Side-chain changes in a minibinder against a class II aldolase/adducin family protein

The target was a class II aldolase/adducin family protein from Actinomycetota, possibly a single domain of it: MADRAFDAADRAALTAGARAVAQHGLVVGSAGNLSVRRGERVLITPRGALCEAVDPDACVEIALADGAHDGHGRPSSESPLHRAIYAASGAGAIVHTHSHYATVLSTLVDELPPIHYAIHALGGTLRVARYETFGTDALAEAVTEAMEGRRGALMANHGAVVAGHDIEHAVHLAVTLEWLAGVYYDAIVAGTPAILDETDIEAVRERVGAR

The starting design was a minibinder of 94 residues: DDFDFDSLPGFDWDEFEEDVEEIGEDFGSEVGDALYSEGKELVRELSDKKSNAELVEIIAAFQFSIKFQSYSLLLFGEDFDPQALYDAFLSAVQ

Structure prediction before any mutation:
């Protein structure tokens, strides 16, 4: 066994993240996938796996540049999406969900605005990437455009994606995004919500940074 | 103390120590120290009941839980209570 980028602890952390995503109800069936990055290598959940039951040994190490792997296992069909986000950012982990409220909003609105100050963790207002067929370079392009300057995006008629510096952060961002989406959906159904502005969000950033 | 932590293949204790040190930077070094001690205690308490593969999964889940909780507590400006987290986690895995 030559020099591999990911060890058993890395695989255990990724699958703990997958179970957490399932526990929070962020995926449907085998939809949804997670990955982590080390340098030019990515460890991604396998195609067709249930997040609540991902075998650590079934996760697939792929090359960031072209998605090549040793032929053992089948990486998620969304690996092009994950690779494109890594190429466009300094992210260390990615979570792609089909969470209910993010998906609902992705069919209704152009953005998820500052409905709650917690959106600062995602970088501010989130955009909705245009609809493209899953597993395509066109989807990857749409999502990376929508994620410019942010840690997440909604994906039209599809779900959402977030990028964190490690898997625990990315899972936390995915949970936060879904909660914000639910708050926003319910608020617009009930009436006209008050939306925070940039001054409000900046004050939160300073308060958290002063901690 | 008696458990050979180097005998737990596939778990990176140096990385775990780095993670709890980072939490300590945010919440106080005493919190980081407590979380480190709790990770070792968790494995030691379960070492005669679980296989090494099971122990790796359990401690990885603990590591995930403390990091996830730290992000949540920072987001809302709350304090970290490492004993409360440990008690809840240990209860859940037994």
């Amino acid at each position: 066994m030559a020099d591999r980028a990911f060890d058993a602890a890395d695989r255990a952390a990724l699958t703990a993240g997958a179970r957490a995503v399932a526990q929070h109800g962020l995926v449907v069936g085998s939809a949804g996938n997670l990955s982590v990055r080390r340098g030019e290598r990515v460890l991604i959940t396998p195609r067709g796996a249930l997040c609540e039951a991902v075998d650590p040994d079934a996760c697939v190490e792929i090359a960031l540049a072209d998605g090549a792997h040793d032929g053992h296992g089948r990486p998620s069909s969304e690996s092009p999406l994950h690779r494109a986000i890594y190429a466009a950012s300094g992210a260390g982990a990615i979570v792609h969900t089909h969470s209910h409220y993010a998906t609902v909003l992705s069919t209704l609105v152009d953005e998820l605005p500052p409905i709650h100050y917690a959106i600062h963790a995602l970088g501010g207002t989130l955009r909705v990437a245009r609809y493209e067929t899953f597993g395509t370079d066109a989807l990857a392009e749409a999502v990376t455009e929508a994620m410019e300057g942010r840690r997440g995006a909604l994906m039209a008629n599809h779900g959402a994606v977030v990028a964190g510096h490690d898997i625990e952060h990315a899972v936390h961002l995915a949970v936060t995004l879904e909660w914000l989406a639910g708050v926003y959906y319910d608020a617009i159904v009930a009436g006209t919500p008050a939306i925070l502005d940039e001054t409000d969000i900046e004050a939160v950033r300073e308060r958290v940074g002063a901690r | 103390d008696d458990f050979d932590f180097d005998s737990l293949p596939g778990f990176d204790w140096d990385e775990f120590e780095e993670d709890v040190e980072e939490i300590g930077e945010d919440f106080g070094s005493e919190v980081g120290d407590a979380l480190y001690s709790e990770g070792k205690e968790l494995v030691r308490e379960l070492s005669d009941k679980k296989s090494n593969a099971e122990l790796v999964e359990i401690i990885a889940a603990f590591q995930f839980s403390i990091k996830f909780q730290s992000y949540s507590l920072l987001l809302f400006g709350e304090d970290f209570d490492p004993q409360a987290l440990y008690d809840a986690f240990l209860s859940a895995v037994q």

All structures and outcomes described here were computed, so they are plausible predictions that no measurement has verified.

The site was mostly helical. The target's Ala16, Gly17, Ala20, Ile167 and Val171 formed a nonpolar patch beside the acidic Asp166 and Glu168, and the surface continued past His169 and His172 toward His120 and Arg211. The binder met it mainly with its third helix, which presented Phe64, Lys67, Phe68, Tyr71, Leu74, Leu75 and Phe76. Each mutant was compared with the current lead, the best design so far, which at first was the starting design.

1. The Ser72→Asn mutant was built from the starting design and was predicted to bind about equally well. On the binder's third helix, Ser72 had only grazed the target's His172, whereas asparagine lay against it and formed a hydrogen bond. Elsewhere, the binder's Ala60 lost contact with the target's Ala12. A new hydrogen bond need not be a net gain, since both partners give up bonds to water. The change was not kept.

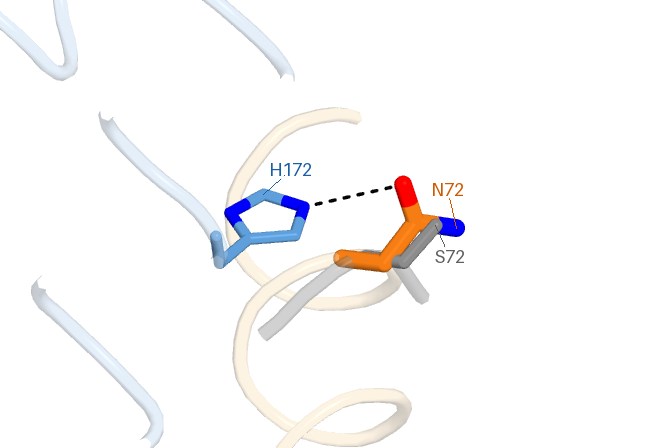
Ser72→Asn is shown with the old side chain in gray, the new one in orange and the target's His172 in blue. These views use one predicted model apiece and draw its polar contacts as dashes; some don't hold up in repeat predictions, and the text doesn't count them.

2. Binding was modelled for Lys67→Glu, which hurt it severely. The binder's lysine had formed salt bridges with the target's Asp166 and Glu168. Glutamate still rested against Glu168 but put a negative charge beside both acids, and the salt bridge from the binder's Glu15 to the target's Arg38 also disappeared. Turning attraction into repulsion was the likely cause, and Lys67 stayed.

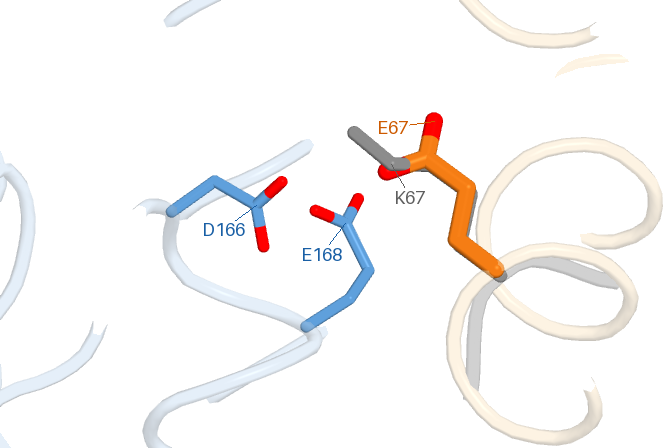
Lys67→Glu is shown with the target's Asp166 and Glu168.

3. Phe64→Val greatly weakened predicted binding. The binder's phenylalanine had covered the target's Ala16, Gly17, Ala20, Ile167, Glu168 and Val171, and with valine the binder could not be placed reliably. Small residues such as alanine and glycine leave room on a helix for a broad ring, and valine was probably too short to fill it.

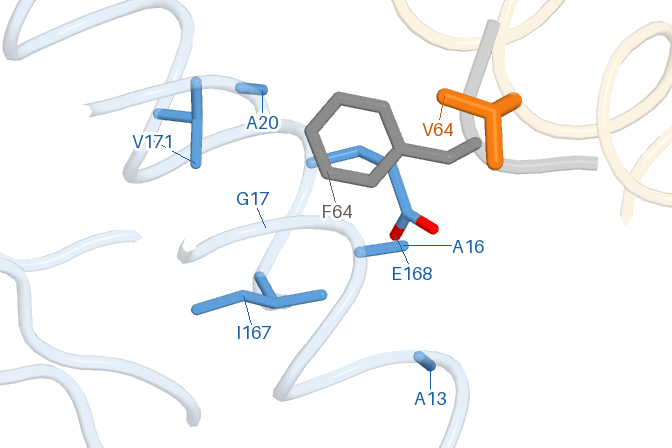
Phe64→Val is shown with target residues including Ala16, Gly17, Ala20 and Val171.

4. The Tyr71→Thr mutant came out as the weaker binder in the prediction. From the third helix, tyrosine had hydrogen-bonded to the target's Asp166 and lain against Glu168, His169 and His172. Threonine kept only the His172 contact, and a few contacts shifted elsewhere. Both side chains carry a hydroxyl, but threonine holds it near the backbone, presumably out of reach of Asp166.

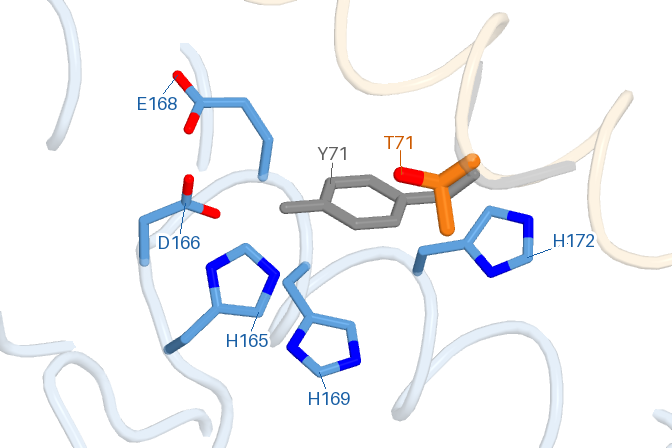
Tyr71→Thr is shown with the target's His165, Asp166, Glu168, His169 and His172.

5. Binding was computed for Phe64→Lys, which hurt it badly. The ring that had covered the target's nonpolar patch was gone, and no dependable bound arrangement emerged. Although the target's Glu168 offered an opposite charge nearby, a flexible, charged chain was probably a poor match for so nonpolar a surface. The starting design remained the current lead.

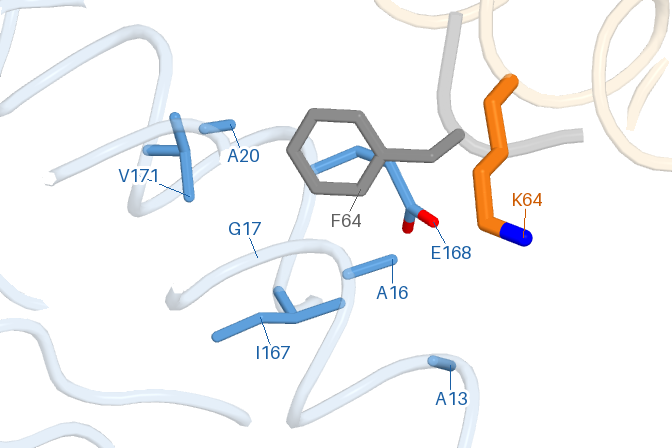
Phe64→Lys is shown with target residues including Ala16, Ile167, Glu168 and Val171.

6. Leu75→Asp improved predicted binding. Near the end of the binder's third helix, leucine had touched the target's Ala118, His120 and His172. Aspartate sat against His120, Ala121 and His172, with a hydrogen bond to His172 and a backbone hydrogen bond to His120. Next door, the binder's Phe76 shifted its packing from the target's Tyr117 to Ala118. Histidines can donate hydrogen bonds to a carboxylate, which may be why this spot preferred a polar group. This mutant became the current lead.

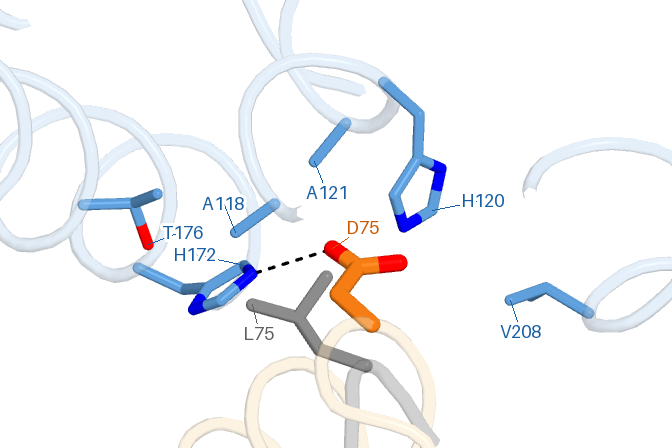
Leu75→Asp is shown with target residues including Ala118, His120, Ala121 and His172.

7. The Ser72→Leu mutant, built from the new lead, was predicted to be the weaker binder. Leucine pressed against the target's His172, which serine had scarcely reached, so the contacts alone did not explain the loss. A branched, nonpolar group may have suited these polar surroundings poorly. The change was dropped.

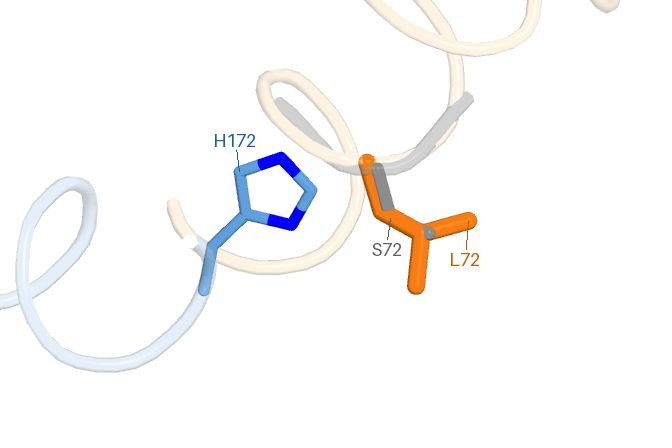
Ser72→Leu is shown beside the target's His172.

8. Binding was modelled for Phe64→Tyr, which hurt it greatly. Tyrosine still touched the target's Ala20 and Glu168 but lost Ala16, Gly17, Ile167 and Val171, and the binder's Phe68 came away from the target's Val175. New contacts farther along, with the target's Tyr117 and Arg211, did not compensate. The added hydroxyl needs both room and a polar partner, and it probably kept the ring from settling on the patch.

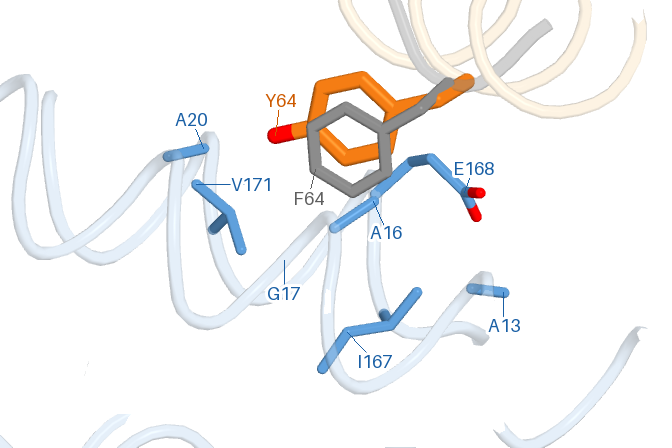
Phe64→Tyr is shown with target residues including Ala16, Gly17, Ala20 and Glu168.

9. Phe76→Ser weakened computed binding. In the current lead, this phenylalanine at the end of the third helix nestled against the target's His116, Ala118 and Trp179 and had a backbone hydrogen bond to Tyr117. Serine made no lasting contact with the target. The ring probably buried useful surface and may also have held the backbone in position for that bond.

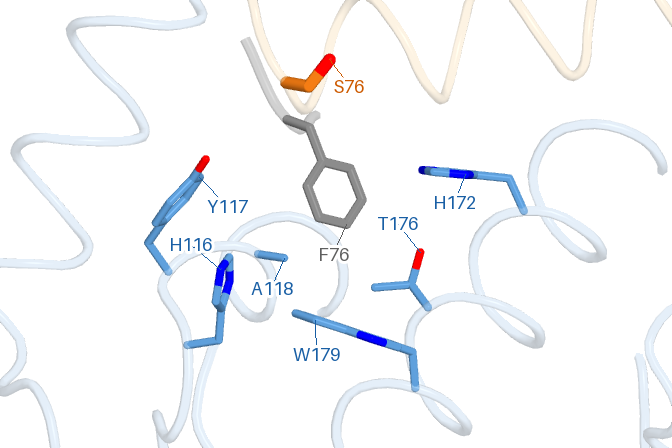
Phe76→Ser is shown with target residues including His116, Tyr117, Ala118 and Trp179.

10. The Tyr71→Ile mutant was predicted to bind far more weakly than the current lead. Tyrosine had hydrogen-bonded to the target's Asp166 while lying along Asp166, Glu168, His169 and His172. With isoleucine, the binder's position became too uncertain to read contacts from. Together with the threonine result, this suggested that short, branched side chains could not replace the long ring, whether polar or not.

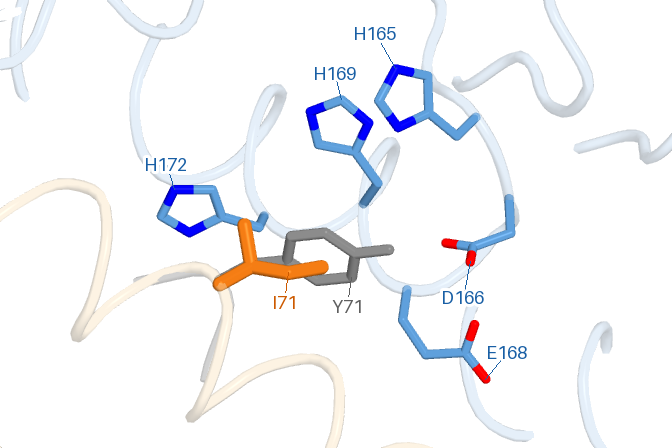
Tyr71→Ile is shown with the target's His165, Asp166, Glu168, His169 and His172.

11. Binding was computed for Ser72→Gln, which helped it. Glutamine lay against the target's His172, where serine had made only glancing contact. Asparagine and leucine had also reached that histidine without benefit, so contact alone was no explanation. Glutamine's combination of length, flexibility and a polar tip may have fitted better, although asparagine had been tried before Asp75 was present. The current lead now carried Leu75→Asp + Ser72→Gln.

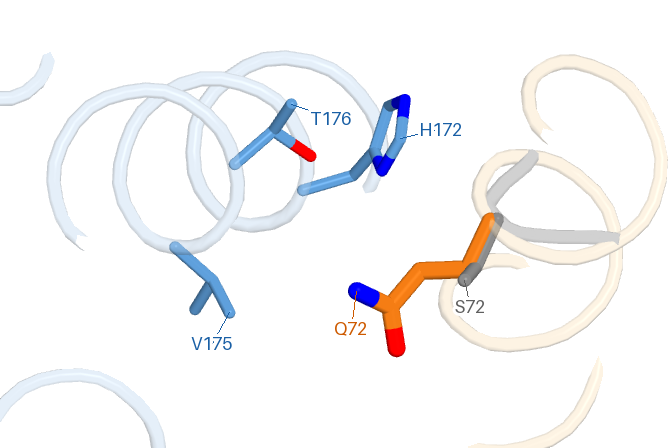
Ser72→Gln is shown with the target's His172, Val175 and Thr176.

12. Ala53→Asp had essentially no effect on predicted binding. This position lay earlier along the binder's third helix, and neither side chain made persistent contact with the target. The new charge was presumably too far from the interface to matter, and it was not carried forward.

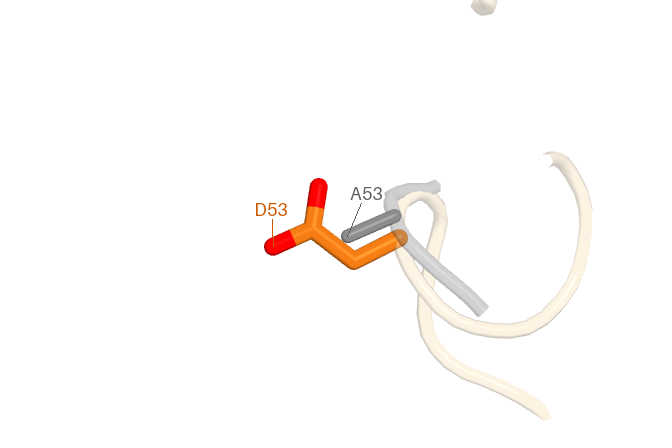
Ala53→Asp is shown with no target residue near enough to draw.

13. The Phe64→His mutant, built from the current lead, was modelled as the weaker binder. Histidine touched the target's Glu168 and gained a hydrogen bond to it, but gave up phenylalanine's contacts with Ala16, Gly17, Ala20 and Val171. The polar ring's new bond apparently could not repay the lost nonpolar packing, and Phe64 stayed.

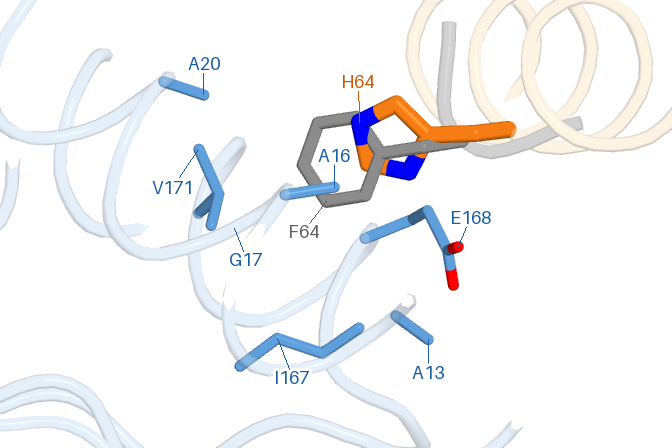
Phe64→His is shown with target residues including Ala16, Ala20, Glu168 and Val171.

14. Binding was computed for Gly39→Ala, which neither helped nor hurt it appreciably. The position sat in the binder's second helix and had no regular contact with the target before or after. Alanine generally favors a helix more than glycine does, but any such benefit did not show in predicted binding. The change was left out.

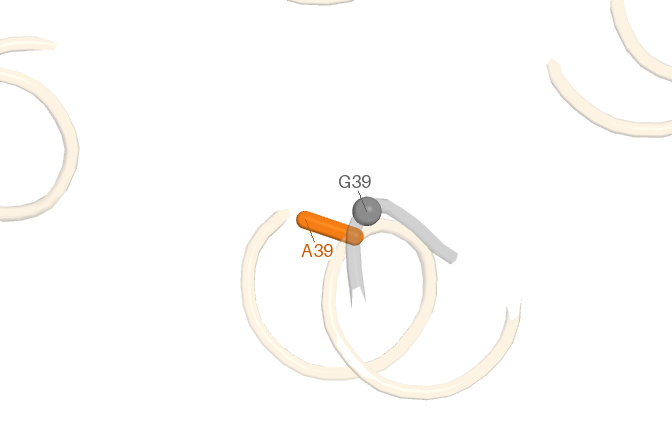
Gly39→Ala is shown with no target residue close enough to appear.

15. Tyr71→Lys sharply weakened predicted binding. Lysine still lay against the target's His169 and His172, but lost tyrosine's hydrogen bond to Asp166 and its packing against Asp166 and Glu168. No salt bridge to either acid appeared. A complementary charge was apparently no substitute for a rigid ring holding a hydroxyl in place.

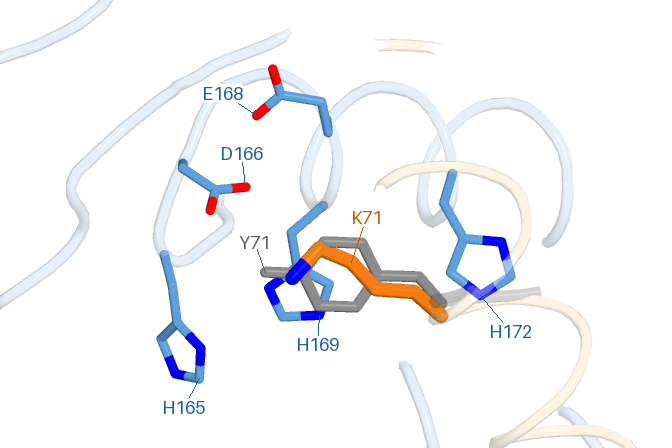
Tyr71→Lys is shown with the target's His165, Asp166, Glu168, His169 and His172.

16. The Phe64→Ile mutant was predicted to be by far the weaker binder. Where phenylalanine had covered the target's nonpolar patch, isoleucine only brushed Ala13, Ala16 and Glu168. The binder's Phe68 and Leu74 also lost their packing against the target's Val175 and Arg211, respectively, although the binder's Gly77 gained a backbone hydrogen bond to Arg211. Since isoleucine is also hydrophobic, the size and flatness of the ring probably mattered. The change was not kept.

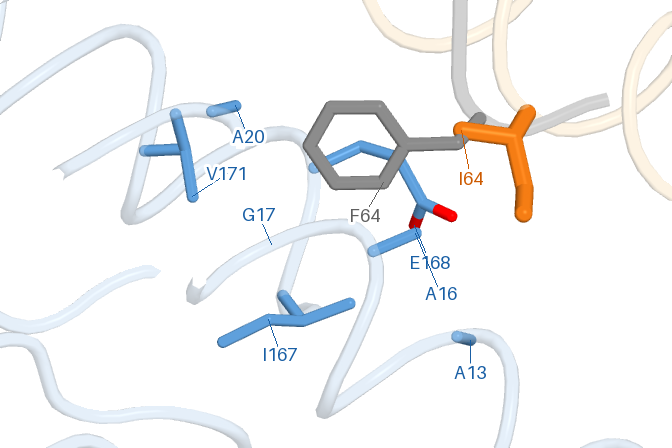
Phe64→Ile is shown with target residues including Ala13, Ala16, Glu168 and Val171.

The best design overall carried Leu75→Asp + Ser72→Gln and was predicted to bind far better than the starting design, with a confidently modelled interface. Its sequence was: DDFDFDSLPGFDWDEFEEDVEEIGEDFGSEVGDALYSEGKELVRELSDKKSNAELVEIIAAFQFSIKFQSYQLLDFGEDFDPQALYDAFLSAVQ

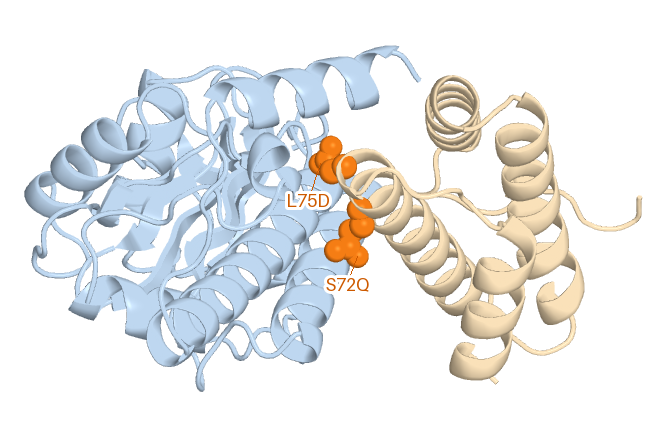
The whole final complex is shown with the target in pale blue, the binder in pale orange and the side chains from Leu75→Asp + Ser72→Gln as orange spheres.

The predictions favored a binder that laid one helix across the site, with aromatic side chains at positions 64, 71 and 76. Position 64 called for phenylalanine over the target's nonpolar patch around Ala16, Gly17, Ala20 and Val171. Position 71 called for tyrosine, its ring against the target's His169 and His172 and its hydroxyl within reach of Asp166. At position 76, phenylalanine against the target's His116, Ala118 and Trp179 did better than a small polar residue.

Between these rings, the predictions favored matched polar groups on the binder: a positive Lys67 facing the target's Asp166 and Glu168, Gln72 against its His172, and Asp75 hydrogen-bonding with its His120 and His172. The binder's Phe68 also packed against the target's Val171, His172 and Val175, while the binder's Phe27, Leu74, Glu78 and Asp79 gathered around the target's Arg211, but these positions were never varied.

The predictions argued against an acid at binder position 67, leucine at 72, serine at 76 and the loss of the ring at 71. They also went against every replacement tried for Phe64, even one as similar as tyrosine.